User: An arginine on a loop marks one edge of the site on my target, the ChsH2 C-terminal OB-fold domain-containing protein from a Gammaproteobacteria bacterium.

Target: MYDKPLPVIDSDSRPYWDACKEGKLLIQYSKIADKYFFYPRPFVPGTGERDVEWVEASGEGTIYSYTVAERAGPAFQGDTPFIVAVIELKEGPRMLSNIRTDKPYDVKIGDKVKVYFDRVSDEVTLPKFDLV

Starting 70-residue minibinder: MSEEDKEEMIKLFMEEFGMSEEQARRLLKMIRELIREQGPPAIEPIMAVLRPSKNPEARERMKELLKKLQ

How do they fit together?

Advisor: Every structure and outcome here is a computed prediction, and none comes from an experiment. That arginine is target Arg71, near the end of binder helix 1. Helix 2 crosses the target's strands, and helix 3 reaches target Pro7, Tyr39 and Leu96. Each candidate is built on and compared with the incumbent, the best design so far.

User: What does G39L do? Binder Gly39, in a loop, grazes target Arg41.

Advisor: It is predicted to be harmless, and the incumbent stays. Leu39's backbone hydrogen-bonds to Arg41, but helix 1 loses its bonds to target Arg71, perhaps cancelling the gain.

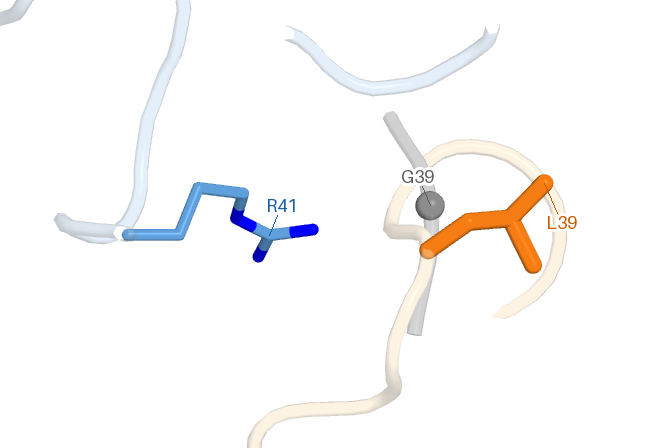
G39L beside target Arg41, with the old side chain gray, the new one orange and target residues blue. In every panel, a dashed line is a polar contact in that particular model; only those that persist from model to model count as bonds in the text.

User: And A42V, where the loop alanine just reaches target Tyr39?

Advisor: Predicted binding is about the same, so it is not kept. Valine rests against Tyr39, apparently adding little.

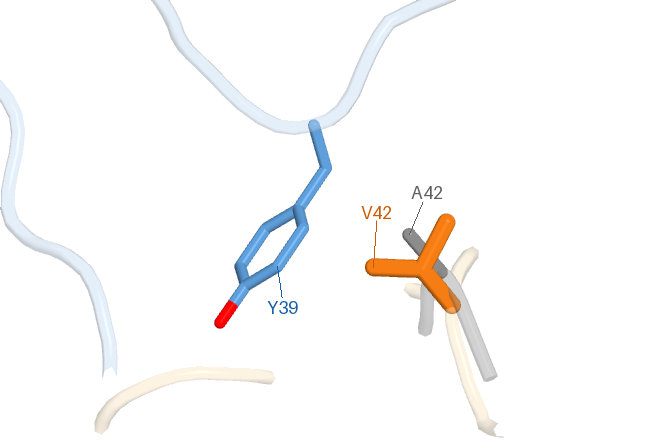
A42V beside target Tyr39.

User: What about G18P? This loop glycine skims target Glu70 and Arg71.

Advisor: It too is predicted to be harmless and is left behind. Proline makes backbone bonds with both and touches target Ala69 and Phe76, while binder Glu15 releases Arg71.

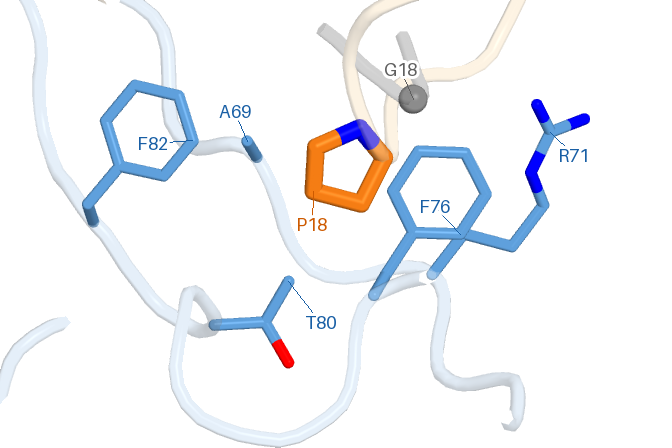
G18P with target Ala69, Arg71 and Phe76.

User: A42Y+R51F? Besides Ala42, this replaces binder loop residue Arg51, which touches target Phe76 and Phe82 and pairs with Asp79.

Advisor: Predicted binding holds level, and the incumbent stands. Tyr42 meets target Tyr39, while Phe51 only brushes target Pro5. The salt bridge goes, but so does a possible repulsion from target Lys128.

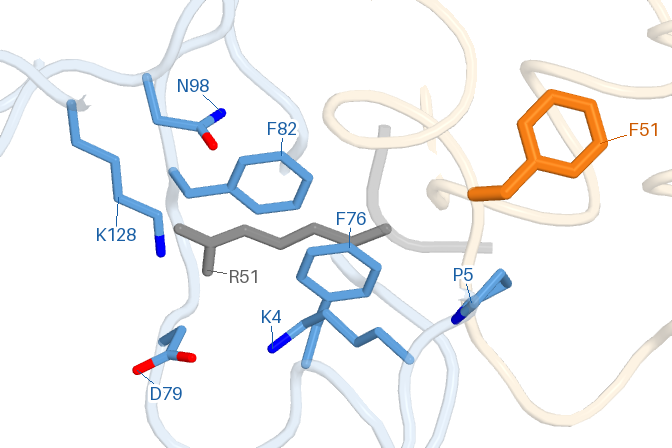
R51F with target Pro5, Phe76, Asp79 and Phe82.

User: A48D+R59T? Binder Ala48 in helix 3 touches target Pro7, and Arg59 in helix 4 touches target Pro5.

Advisor: The pair is predicted to be harmless but is not adopted. Asp48 adds target Trp17 while Thr59 nearly leaves Pro5, possibly an even trade.

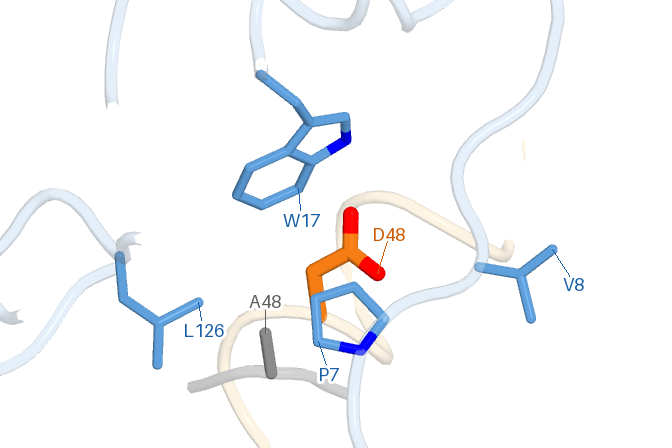
A48D with target Pro7 and Trp17.

User: E16K+F17P+L34K? In helix 1, Glu16 and Phe17 graze the target's Arg71 region. Leu34 in helix 2 lies against target Tyr39, Arg94 and Leu96.

Advisor: This candidate is predicted to bind far more weakly and is dropped. Lys16 has no lasting contact, Pro17 meets target Ala69 and Phe82, and Lys34 retains only Leu96. Proline may disturb the helix, or lysine may suit that partly greasy patch poorly.

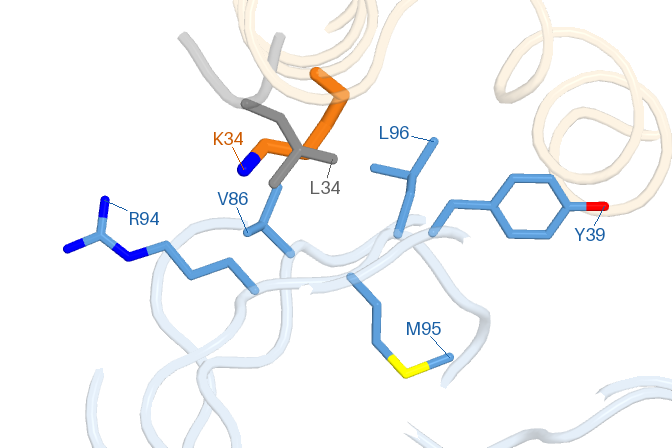
L34K with target Tyr39, Arg94 and Leu96.

User: Q23N+R26K? Both helix 2 residues contact target Thr67, Gln23 through its backbone.

Advisor: The pair is predicted to bind more tightly and becomes the incumbent. Both keep Thr67. Asn23 adds hydrogen bonds to target Glu70 and the Val68 backbone, and Lys26 to the target's Tyr66 backbone. Binder Gly18 also pairs with the backbone of target Arg71 and Ala72. A closer polar fit along this strand probably helps, though neither edit can be credited alone.

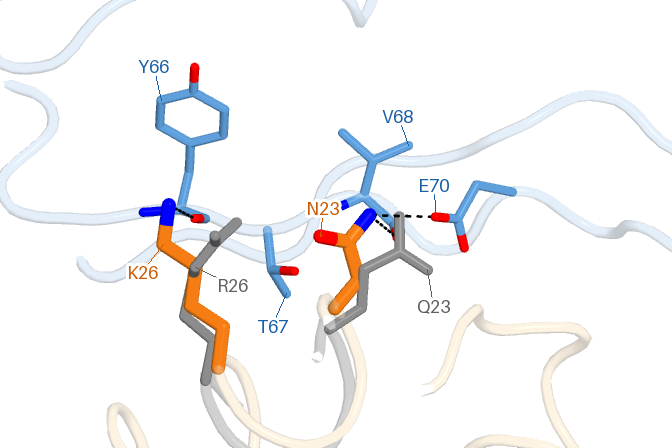
Q23N+R26K with target Tyr66, Thr67, Val68 and Glu70.

User: I31L+R51Q? Ile31 in helix 2 skims target Leu96, and binder Arg51 now touches target Phe82, near Lys4 and Lys128.

Advisor: Predicted binding hardly moves, so neither is kept. Leu31 settles against Leu96, and Gln51 sheds the positive charge and bonds to target Asn98. The contacts don't explain the lack of gain.

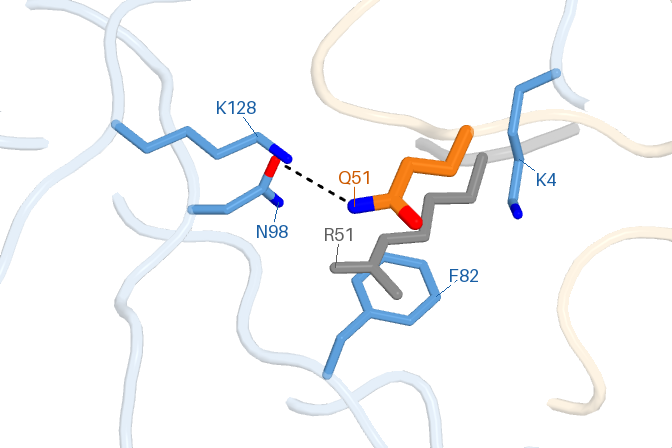
R51Q with target Lys4, Phe82, Asn98 and Lys128.

User: F17L? Binder Phe17 bonds to target Arg71 through its backbone.

Advisor: The edit is predicted to be helpful and is carried forward. Leu17 keeps that bond, and binder Arg51 gains bonds to target Arg71 and Asn98. The benefit may be indirect, with a smaller side chain letting its neighbours settle.

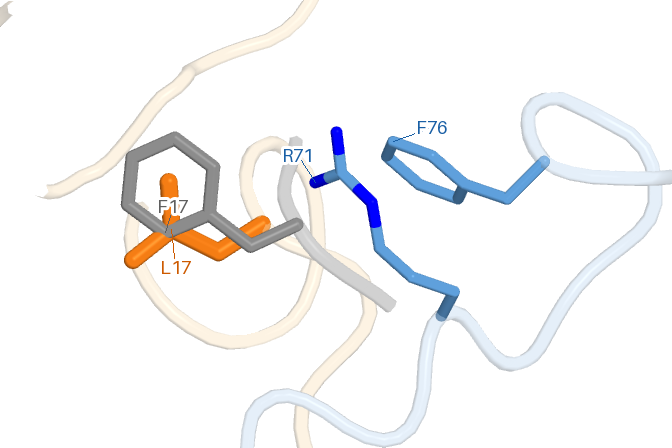
F17L with target Arg71 and Phe76.

User: L50N+P52V? Leu50 in helix 3 touches target Val84, and Pro52 in the following loop touches target Pro5.

Advisor: It is predicted to bind more weakly and is set aside. Asn50 finds no stable partner, and Val52 turns to target Phe82. Losing a nonpolar contact or proline's rigidity could be responsible.

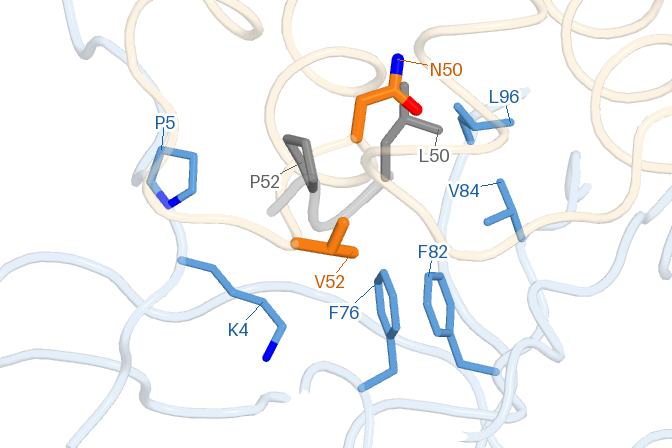
L50N+P52V with target Pro5, Phe82 and Val84.

User: G18L+L50Q? Binder Gly18 now pairs with the backbone of target Glu70, Arg71 and Ala72, and Leu50 still meets target Val84.

Advisor: Together they are predicted to be very harmful. Leu18 leans on target Arg71 and Phe76 but keeps only the Glu70 bond, binder Leu17 and Ser20 lose their bonds to that loop, and Gln50 leaves Val84. Either change could be costly.

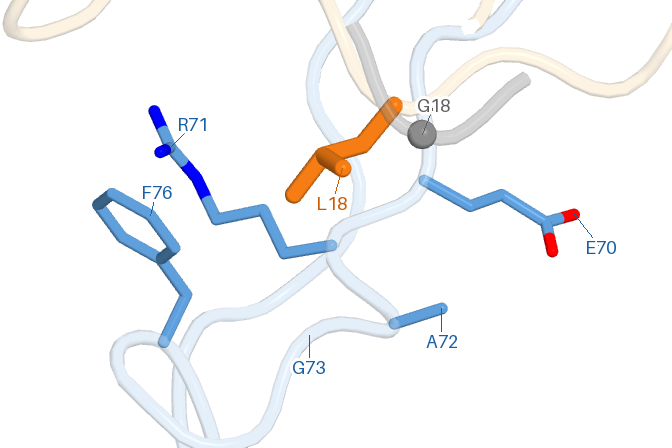
G18L with target Glu70, Arg71, Ala72 and Phe76.

User: M30W+A42L? Met30 in helix 2 spans target Ser65, Tyr66, Thr67, Ala85 and Val86, while Ala42 grazes target Tyr39.

Advisor: This one is predicted to bind more weakly. Leu42 meets target Tyr39 and Pro40, but Trp30 retains only Ser65. Since larger residues at 42 are tolerated in other candidates, the likelier problem is a rigid ring replacing flexible methionine.

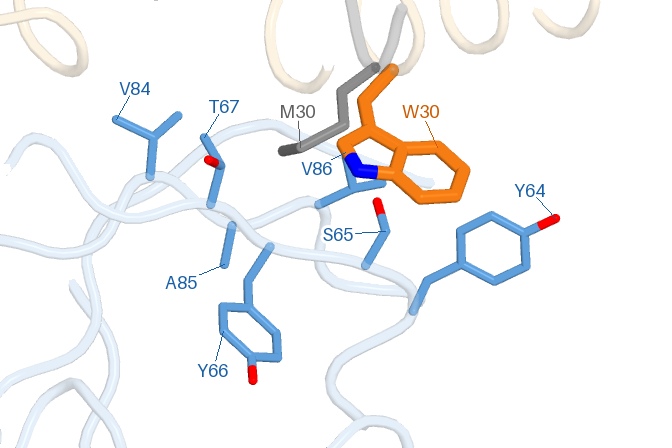
M30W with target Ser65, Tyr66, Thr67 and Val86.

User: I31L+R59Y+L69M? Binder Ile31 skims target Leu96, Arg59 contacts target Asp3 and Pro5, and Leu69 in the binder's tail has no regular partner.

Advisor: The candidate is predicted to bind more tightly and takes over as incumbent. Leu31 sits against Leu96, Tyr59 lies on Pro5 without the Asp3 bond, and Met69 stays free. Binder Ile46 also gains target Tyr39. Better nonpolar packing is plausible, but no edit is isolated.

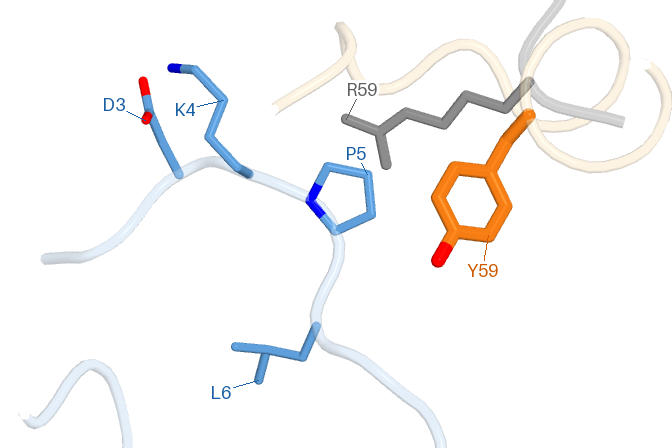
R59Y with target Asp3 and Pro5.

User: G18Q+V49N+S53V? Gly18 holds the target's Arg71 loop, Val49 in helix 3 contacts target Leu96, Ser97 and Asn98, and binder loop residue Ser53 touches target Phe76.

Advisor: It is predicted to bind far more weakly. Asn49 adds a bond to Asn98, but Gln18 keeps backbone pairing only with Arg71, and Val53 leaves Phe76. Binder Leu17 and Ser20 again lose their bonds, so disrupted loop pairing may contribute.

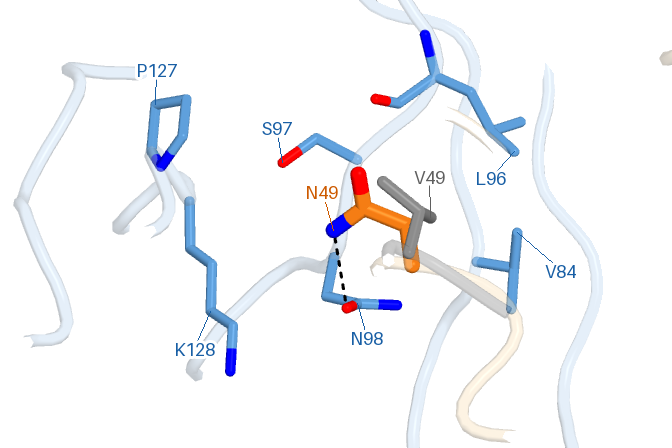
V49N with target Leu96, Ser97 and Asn98.

User: G18Y+G39W, replacing the binder glycines beside target Arg71 and Arg41?

Advisor: The combination is predicted to be harmful. Tyr18 touches target Arg71, Gly73 and Phe76 but forfeits the backbone pairing, while Trp39 only brushes target Arg41 and Pro45. Added bulk seems a poor substitute for those hydrogen bonds.

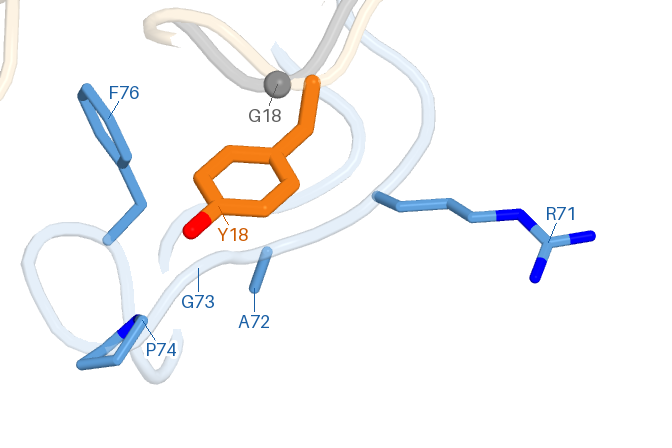
G18Y with target Arg71, Gly73 and Phe76.

User: K26F? Binder Lys26 bonds to the target's Tyr66 backbone and touches Thr67.

Advisor: It is predicted to be harmless, and lysine stays. Phe26 rests on Tyr66, which may offset the lost hydrogen bonding.

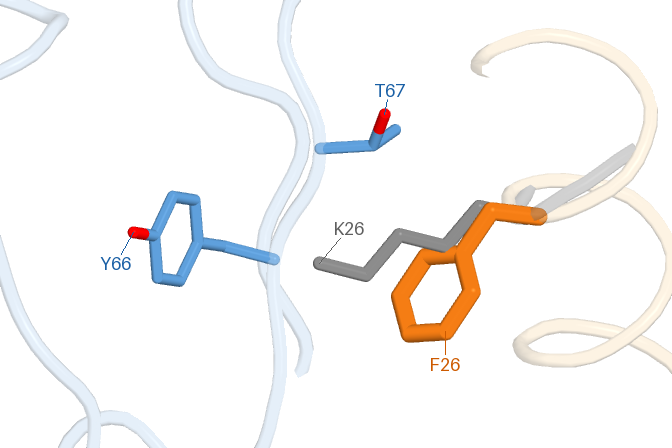
K26F with target Tyr66 and Thr67.

User: N23R+V49L+L50K? Binder Asn23 bonds to target Thr67, Val68 and Glu70, Val49 sits on target Leu96 and Ser97, and Leu50 now only grazes the target's Val84 patch.

Advisor: The candidate is predicted to bind much more weakly. The binder shifts position, with Arg23 forming a salt bridge to Glu70, Leu49 moving to Val84 and Lys50 meeting target Phe82. Bonds to the Arg71 loop are lost, probably outweighing the new contacts.

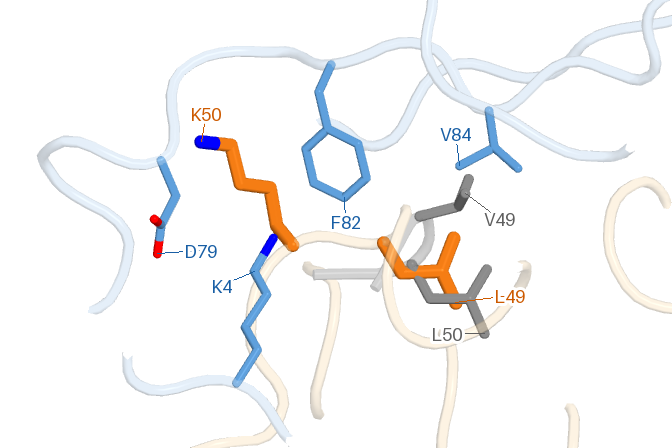
V49L+L50K with target Phe82 and Val84, the old binder laid onto the new pose.

User: L27V+Q38Y+K54M? In helix 2, Leu27 touches target Thr67 and Val84, and Gln38 contacts target Arg41, Pro93 and Arg94. Binder loop residue Lys54 meets target Asp3 and Lys4.

Advisor: These are predicted to be harmful together. Val27 and Met54 make only faint contact, Tyr38 trades Pro93 for target Tyr39, and binder Gly18 loses part of its pairing. Valine may be too short, though the causes cannot be separated.

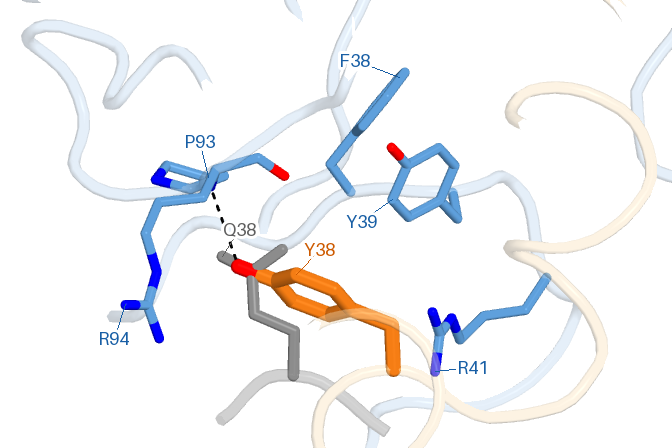
Q38Y with target Tyr39, Arg41, Pro93 and Arg94.

User: Which design comes out best?

Advisor: The one carrying F17L+Q23N+R26K+I31L+R59Y+L69M, which is predicted to bind far more tightly than the start.

Its sequence: MSEEDKEEMIKLFMEELGMSEENARKLLKMLRELIREQGPPAIEPIMAVLRPSKNPEAYERMKELLKKMQ

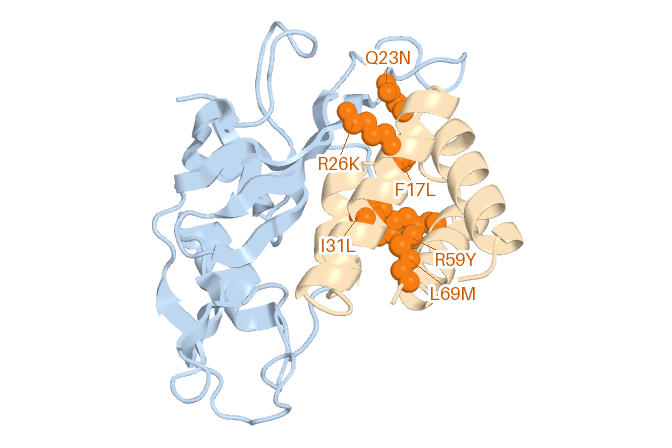
The final complex, with the target pale blue, the binder pale orange and side chains that differ from the start as orange spheres.

User: What does this target want from a binder?

Advisor: The predictions favor hydrogen bonds along target Tyr66 to Ala72, supplied by binder Leu17's backbone, Gly18, Ser20 and a short amide at 23. Position 26 accepts lysine or phenylalanine.

Beside this polar edge they favor nonpolar side chains: flexible Met30 across the strands, Leu27 on target Val84, Leu34 on target Tyr39, and Leu31, Ile46 and Val49 around target Leu96. Binder Pro52 and Tyr59 cover target Pro5, while extra bulk at 39 or 42 brings no predicted gain.

They disfavor candidates with leucine, glutamine or tyrosine at 18, although proline is tolerated there in the starting design. The same goes for polar residues at 50, tryptophan at 30, valine at 27, and proline at 17 with lysine at 34. These warnings all come from combined edits, so each is an inference. New contacts seem to be worth little when they come at the expense of backbone pairing with the target's Arg71 loop.